# Fitting a minibinder to a Phytophthora superoxide dismutase domain protein

A surface made mostly of loops and short helices, with charges scattered among small nonpolar patches, poses an awkward chemical problem. A binder has to cover the nonpolar spots while offering partners to any polar groups it takes away from water. The target here, a Phytophthora protein containing a superoxide dismutase copper/zinc binding domain, presented such a surface to an 80-residue minibinder.

Target sequence: MVRSFAALAATLAVASAQPSFVYKFDAANAGGVDGSIHIKYAGENSSTATITAALDFSRVNQSEIVAFDANCTSDVVTGWKWHIHTNWSSPQSSDSFKQCAKAATGLHYDPLRACGPVSEYNAEPECAAKIKSYACNPANYTADPLACEKGDLSGKFGAFKLGEDSTVAEQWTDDHFPLPSENTESWSIVLHAMCGQESRISCAHRTVEEAEVDQSTPVQQEAPVPAPGCGA

Starting binder: QQSSDENFARLLQFLKAIIAAVEASKGSDNPFDQYDLAENFFDKVEEKNLTEEQKEELIRIFKERLPELYEAYLRYKEKQ

In silico complex, binder last:
């Protein structure tokens, strides 16, 4: 008599959410900048995020920048600073200078009071006293995460530097990024031309993407199947 | 609620910090958006409980100590 049971160990794929947010720049409403900055978290409670910038600056109108910022005298802007700002209160508009102004986008997100010149707390006495000493750059950020405002993305990662085609395609991983629970629909990302007074030229608000499903199976197990009886 | 005198003292402290930051940035490899800094100062002067005399004094000191930024800021605001 022959009896066989095959015991199947079922491995379940457990989806893990990786919150994902995108800041979309539409050239008609974003000062000629087109593309996106994408933020993908390693997990729902992780300060580890991958930041991907894919931007096209070829439709930026240099003469409008010079007209707006009298101290900008360059024929072209090839460097761009970028920050998380605390607010987004304007509908999208073809007037990017007004749409991105402080009244609409606020100041830099800075909950830990690193206190750069444009910190949301720059008018508070303790923060104001730090402004002249603020020195956020990739090397200082690597040495001390508190050297940079949480929202000072170009300070942490570097300014965008445009090549011959006026595009950026870059990616970074940051282990001290604002948590998913801090990341809110009221934020904007604002781009500043590195010319003149570094005026706000372009900005985008946050949208939510559907969470990506991570098929790298971690951990959850089903109850084991009964042990097979094997007769010989 | 803060008194007008307390608000004045805090804004004067902020103004002194702006002056120091602008002076430190001269010739620097690390410039910053001075229009945003100036705008935040003037917005606070308008928002906070201050007497008209206190507002005028803060504006006068800004204009005296940061005349180039003041004039550039006025032109910037006209374009908003």
């Amino acid at each position: 008599m022959v009896r066989s049971f095959a015991a199947l160990a079922a491995t379940l794929a457990v989806a893990s959410a990786q919150p994902s947010f995108v800041y979309k720049f539409d050239a008609a409403n974003a000062g000629g900048v087109d593309g996106s900055i994408h933020i993908k978290y390693a997990g729902e409670n992780s300060s580890t995020a991958t930041i991907t910038a894919a931007l096209d600056f070829s439709r930026v109108n240099q003469s409008e920048i010079v007209a707006f910022d009298a101290n900008c005298t360059s024929d072209v802007v090839t460097g761009w600073k970028w920050h998380i700002h605390t607010n987004w209160s304007s509908p999208q508009s073809s007037d990017s200078f007004k749409q991105c102004a402080k009244a609409a986008t606020g100041l830099h997100y800075d909950p830990l009071r690193a206190c750069g010149p444009v910190s949301e707390y720059n008018a508070e006495p303790e923060c104001a006293a730090k402004i002249k000493s603020y020195a956020c750059n990739p090397a200082n950020y690597t040495a001390d995460p508190l050297a940079c405002e949480k929202g000072d993305l170009s300070g942490k990662f570097g300014a965008f530097k445009l090549g011959e085609d006026s595009t950026v395609a870059e990616q970074w991983t940051d282990d001290h990024f604002p948590l998913p629970s801090e990341n809110t629909e009221s934020w904007s990302i604002v781009l500043h031309a590195m010319c003149g007074q570094e005026s706000r030229i372009s900005c985008a608000h946050r949208t939510v993407e559907e969470a990506e499903v991570d098929q790298s199976t971690p951990v959850q197990q089903e109850a084991p199947v009964p042990a097979p009886g094997c007769g010989a | 609620q803060q008194s007008s005198d307390e608000n004045f003292a805090r804004l004067l402290q902020f103004l002194k910090a702006i002056i120091a930051a602008v002076e430190a940035s001269k010739g620097s490899d690390n410039p910053f958006d001075q229009y945003d800094l100036a705008e935040n100062f003037f917005d606070k002067v308008e928002e906070k409980n201050l007497t008209e005399e206190q507002k005028e004094e803060l504006i006068r000191i800004f204009k005296e100590r940061l005349p180039e930024l003041y004039e550039a800021y006025l032109r910037y605001k006209e374009k908003q």

All structures and binding effects below were predicted by computation, and none was measured. Each mutant was built on, and compared with, the best design so far, which I call the incumbent. Target residues are labelled as such, and all others belong to the binder.

In the starting model, helix 1 lay along target N122, A123, P125, A128 and I131. The following loop reached target K81, P117 and E198. Helix 2 supplied salt bridges from D36 to target R200 and from D43 to target K102, while helix 4 rested against target F68.

## The loop before helix 2

The first mutant, F32I, was predicted to bind much more weakly. Isoleucine still met target P117, as the phenylalanine had, but L37 lost its contact with target N122. Exchanging a flat ring for a branched side chain may have disturbed the nearby packing, though so small a change hardly explains the size of the drop.

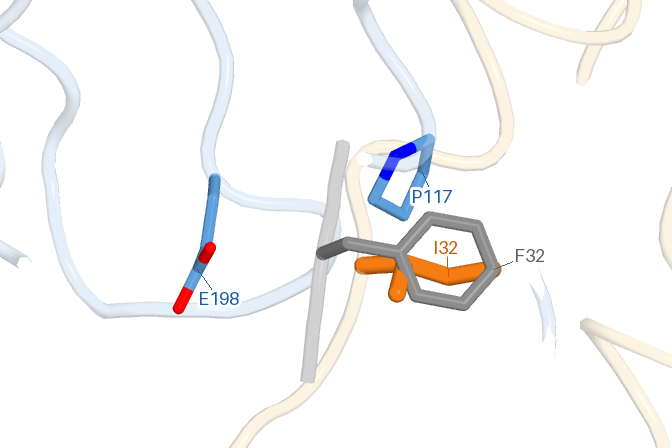
F32I near target P117 and E198, with the old side chain in gray, the new one in orange and target residues in blue. Here and below, any dashes link polar atoms that lie close in one sampled model; the description keeps to bonds found in a majority of the models.

P31N left predicted binding about the same. Like proline, asparagine made a backbone hydrogen bond to target K81 and lay against target E198, so neither contact needed the ring. Elsewhere Q13, D33 and D36 picked up target A128, H192 and L107, respectively, without a net benefit. The substitution was not kept.

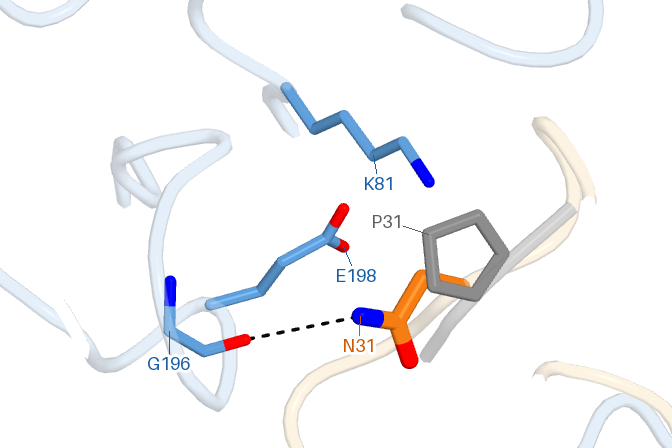
P31N with target K81, G196 and E198.

## Helix 2 and its neighbours

Combining A21S, Y35W and N40Q was strongly disfavored by the calculation. In the incumbent, A21 of helix 1 touched target I131, Y35 lay against target Q197, and N40 sat by target K102 and L107 while hydrogen bonding to target N122. The mutant had no reliable docked structure, so the added polarity at 21 and the extra size at 35 and 40 all remained suspects.

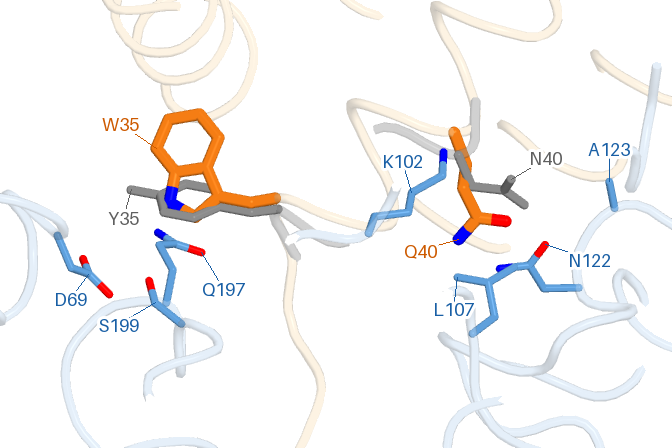
N40Q and Y35W among target D69, K102, L107, N122 and Q197.

Predicted affinity fell sharply with D33R, Y35S and D43W, and no dependable binding arrangement emerged. D33 had only grazed a pocket that included target H192, E198 and R200. The mutant reversed that charge, removed the ring lying on target Q197, and gave up the acid paired with target K102. Any of these could have been costly.

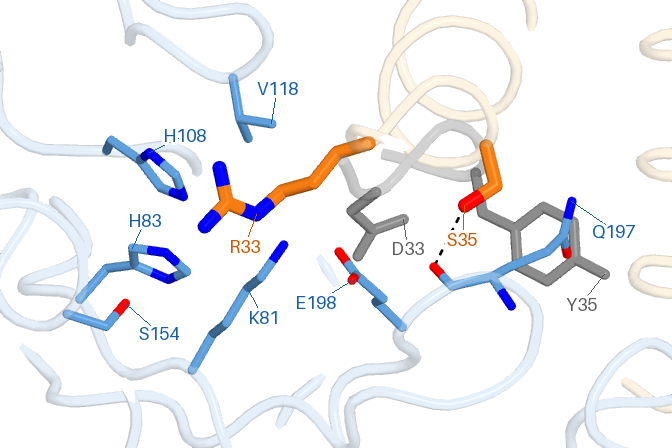
D33R and Y35S near target K81, H83, V118, Q197 and E198.

The mutant carrying P31N, F32M and D43W was also predicted to bind far more weakly, and could not be placed with confidence. Since P31N had been harmless alone, suspicion fell on the flexible methionine replacing the ring at target P117, or on tryptophan's inability to form a salt bridge with target K102.

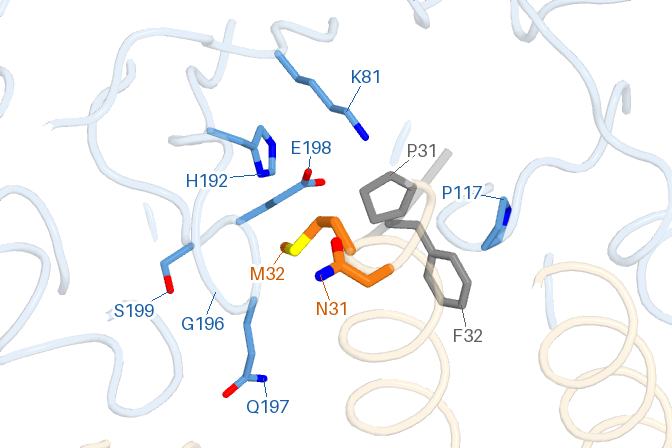
F32M and P31N beside target K81, P117, Q197 and E198.

With F14Y, Y35F and D36G, the modelled interface deteriorated badly, leaving no trustworthy structure to inspect. F14Y added a hydroxyl to a helix 1 ring that rested on target N122 and A123, and Y35F removed one from the ring by target Q197. D36G eliminated the side chain that covered target V118 and paired with target R200, and glycine also tends to destabilize helices. That made it a plausible cause, though not an isolated one.

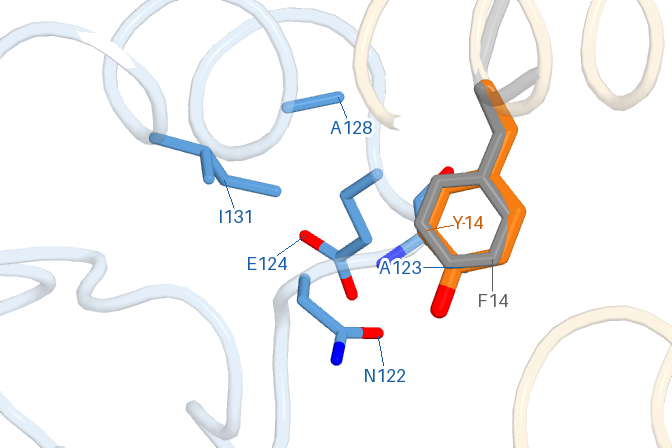
F14Y, laid onto the earlier design's pose, with target N122, A123, E124, A128 and I131.

## The loop and the rim of the interface

A20D, P31N and D33Q together were predicted to bind more tightly. Position 20, in helix 1, only brushed target K132 before and after. N31 retained the backbone hydrogen bond to target K81 but lost touch with target E198. The clearest change came at 33, where glutamine settled against target V118, H192 and E198 and hydrogen bonded to E198.

A neutral amide can donate a hydrogen bond to a glutamate that aspartate would repel, which offered a reasonable explanation, although D33Q was never tested alone. All three substitutions were carried forward in the new incumbent.

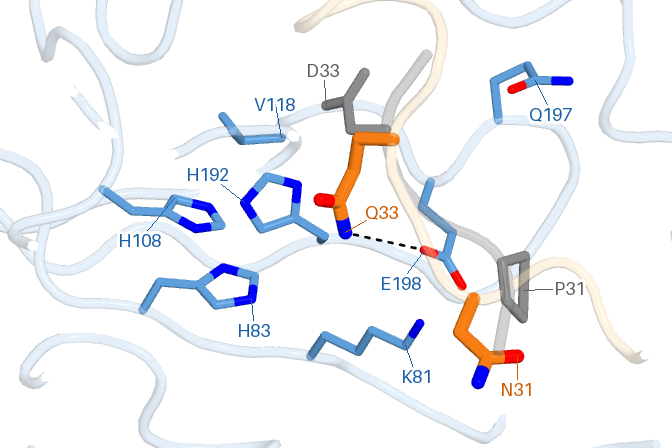
D33Q and P31N with target K81, V118, H192, Q197 and E198.

K79W, in helix 4, made no appreciable difference to predicted affinity. Lysine had touched target A67 and F68 and hydrogen bonded to the A67 backbone, whereas tryptophan kept only F68. Meanwhile N31 regained target E198, and Y35 formed a hydrogen bond with target D69. The gains and losses may have cancelled, and K79 stayed.

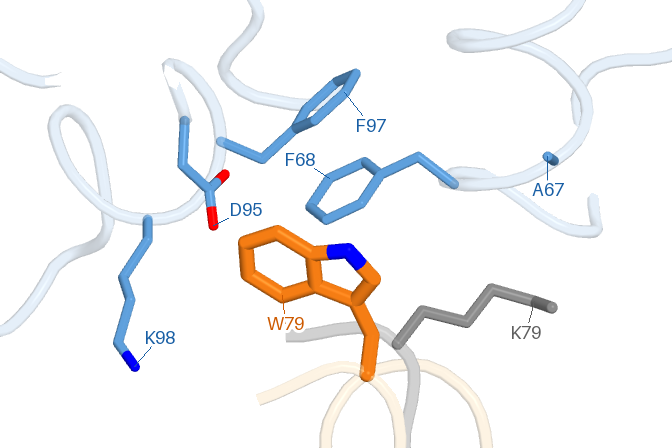
K79W beside target A67, F68 and K98.

Predicted binding was weaker for the combination of D29Y, N31V and N40Q. Loop position 29 made no lasting target contact with either side chain. V31 lost the backbone hydrogen bond to target K81, and neighbouring Q33 came away from target H192 and E198. Q40 kept the hydrogen bond to target N122 and added one to target K102, but left target L107. The loosened loop may have outweighed that new bond.

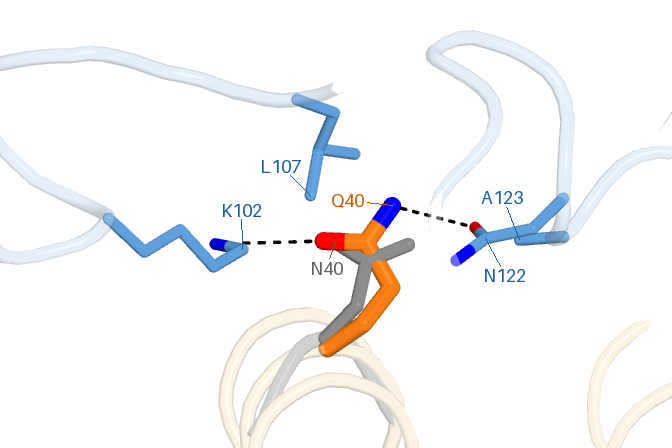
N40Q with target K102, L107, N122 and A123.

## The central face of helix 2

The calculation heavily disfavored F14Y, D36R and K44R as a set, and gave no credible complex. F14 and K44 had both rested on target A123, and each was replaced by a slightly larger relative. D36R was chemically more drastic, putting a positive charge where an acid had paired with target R200.

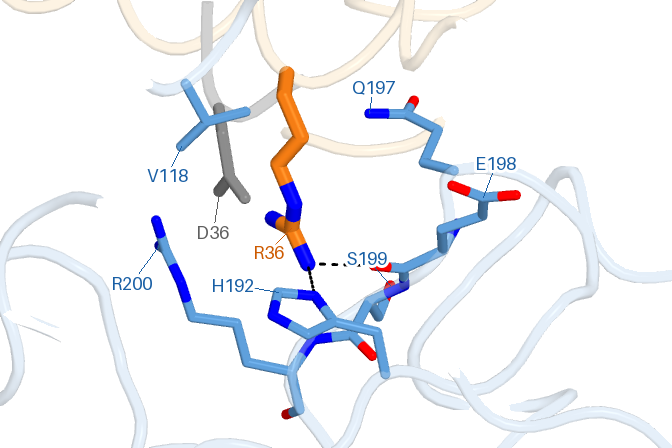
D36R near target V118, H192, Q197 and R200.

L37H alone caused a large fall in predicted affinity. Leucine had been tucked against target P117 and N122, and with histidine the binder no longer had a well-defined position. A flat, polar imidazole was probably a poor substitute for an aliphatic side chain against the proline ring.

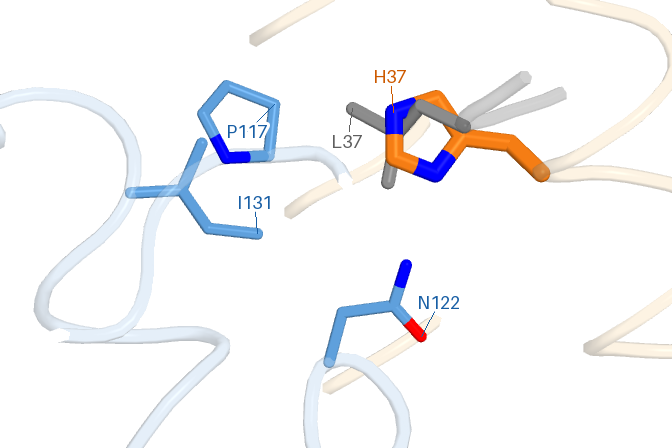
L37H with target P117, N122 and I131.

A mutant with N31Y, D36R and K79M was predicted to bind much more weakly. This time the structure could be read. R36 still touched target V118 and hydrogen bonded to the backbone of target Q197, but it sat close to target R200, turning a salt bridge into a likely repulsion. Y31 lost target K81, and M79 exchanged target A67 and F68 for A70. F32 also left target P117, and Q33 left target V118 and H192. The charge reversal was a likely contributor, though not separable from the rest.

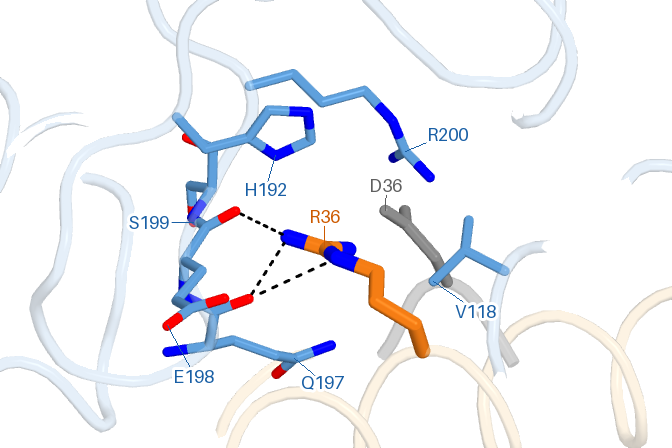
D36R among target V118, Q197, E198 and R200.

## The loop and the start of helix 2

F32I, now made in the incumbent carrying D20, N31 and Q33, was predicted to bind more tightly. Isoleucine again took over the contact with target P117. Around it, N31 gave up its hydrogen bond to target K81 and moved against target Q197 and E198, while Q33 lost target H192 and its hydrogen bond to E198. Y35 gained a hydrogen bond to target D69.

The same substitution had been strongly disfavored in the starting design, so its effect depended on the background. Perhaps the loop accommodated a branched side chain better once P31 and D33 were gone. The contacts alone did not settle this, and they showed that the K81 and E198 hydrogen bonds were dispensable. This mutant became the incumbent.

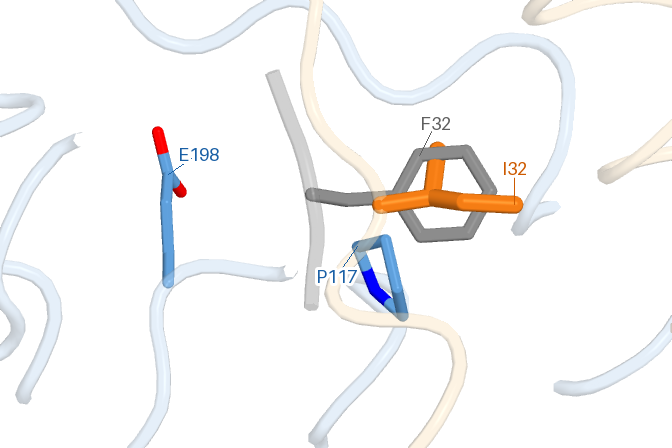
F32I beside target P117 and E198.

Predicted affinity fell with Q34K. Glutamine, at the start of helix 2, had lain against target Q197 and made a backbone hydrogen bond to it, whereas lysine scarcely reached that residue. Y35 also lost its hydrogen bond to target D69, K79 its packing against target A67, and Q80 its contact with target F68. This suggested that Q34 helped seat that whole side of the binder.

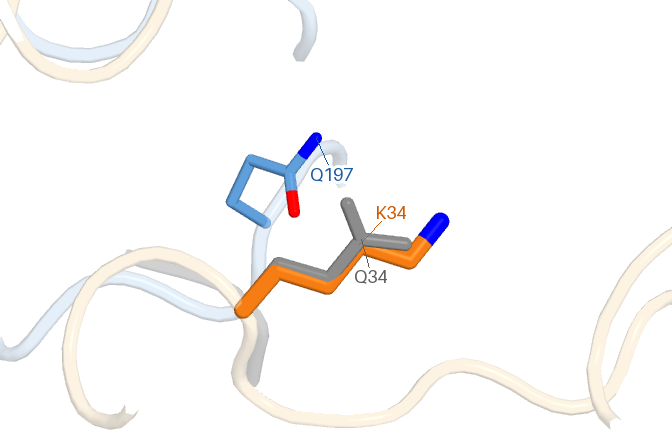
Q34K next to target Q197.

## The flanking helices and the loop

A72D, in helix 4, was essentially neutral in the calculation. Alanine had only skimmed target N71, and aspartate formed a hydrogen bond with it. At the edge of an interface, such a bond may do little more than replace one to water. The substitution was not kept.

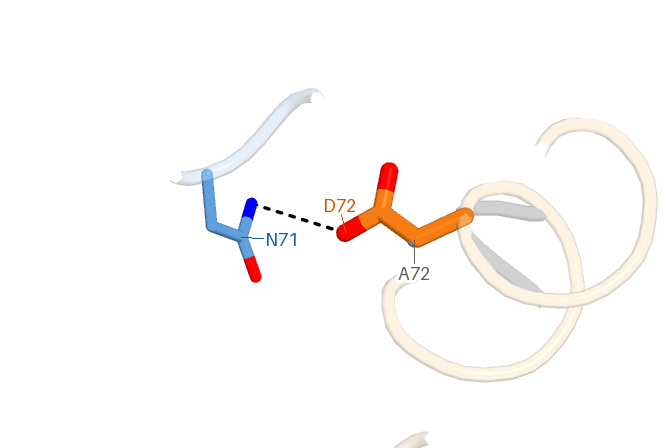
A72D next to target N71.

With A17R, I32P and E39D, predicted binding was far weaker and the binder's placement was uncertain. Arginine needed much more room than A17 had occupied against target A128. Proline restricted the loop backbone at target P117, and aspartate shortened the side chain that had reached target K102. Their separate effects could not be resolved.

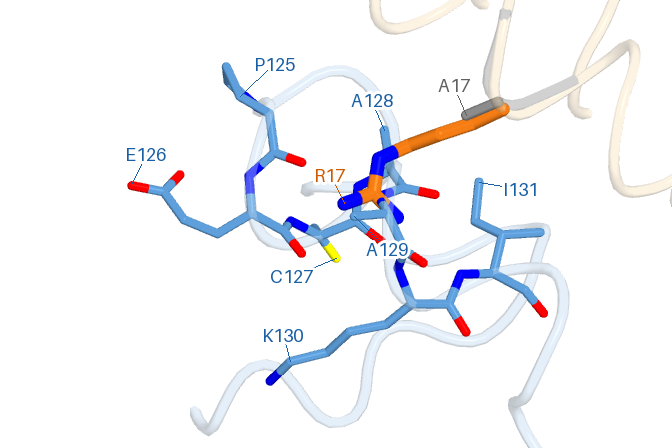
A17R, laid onto the earlier design's pose, with target P125, E126, A128, A129 and I131.

## The whole interface

The best design carried A20D, P31N, F32I and D33Q. It was predicted to bind more tightly than the starting design, with a confidently modelled interface.

Final binder: QQSSDENFARLLQFLKAIIDAVEASKGSDNNIQQYDLAENFFDKVEEKNLTEEQKEELIRIFKERLPELYEAYLRYKEKQ

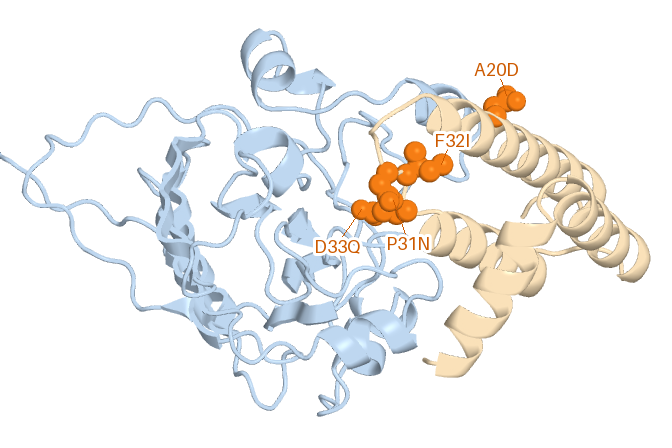
The final complex, with the target in pale blue, the binder in pale orange and the side chains that differ from the start as orange spheres.

The predictions favored nonpolar cover for target P117, supplied by L37 and by I32, although isoleucine helped only alongside D20, N31 and Q33. They also favored neutral amides along the target loop from G196 to E198. In the final model, N31 hydrogen bonded to the backbone of target G196, Q34 held target Q197, and Q33 lay against nearby target V118.

The preferred designs kept acids at 36 and 43 opposite target R200 and K102, N40 bonded to target N122, F14 on target N122 and A123, and a small A17 against target A128. Y35 finished with hydrogen bonds to target D69 and N71. Support for these positions was less direct, since they were only changed in combinations. At the rim, tryptophan at 79 and aspartate at 72 brought no predicted gain.

The clearest things to avoid, by these calculations, were histidine at 37 and lysine at 34. Every mutant that removed the acid at 36 or 43 was also strongly disfavored, and loop substitutions had to be judged together with their neighbours.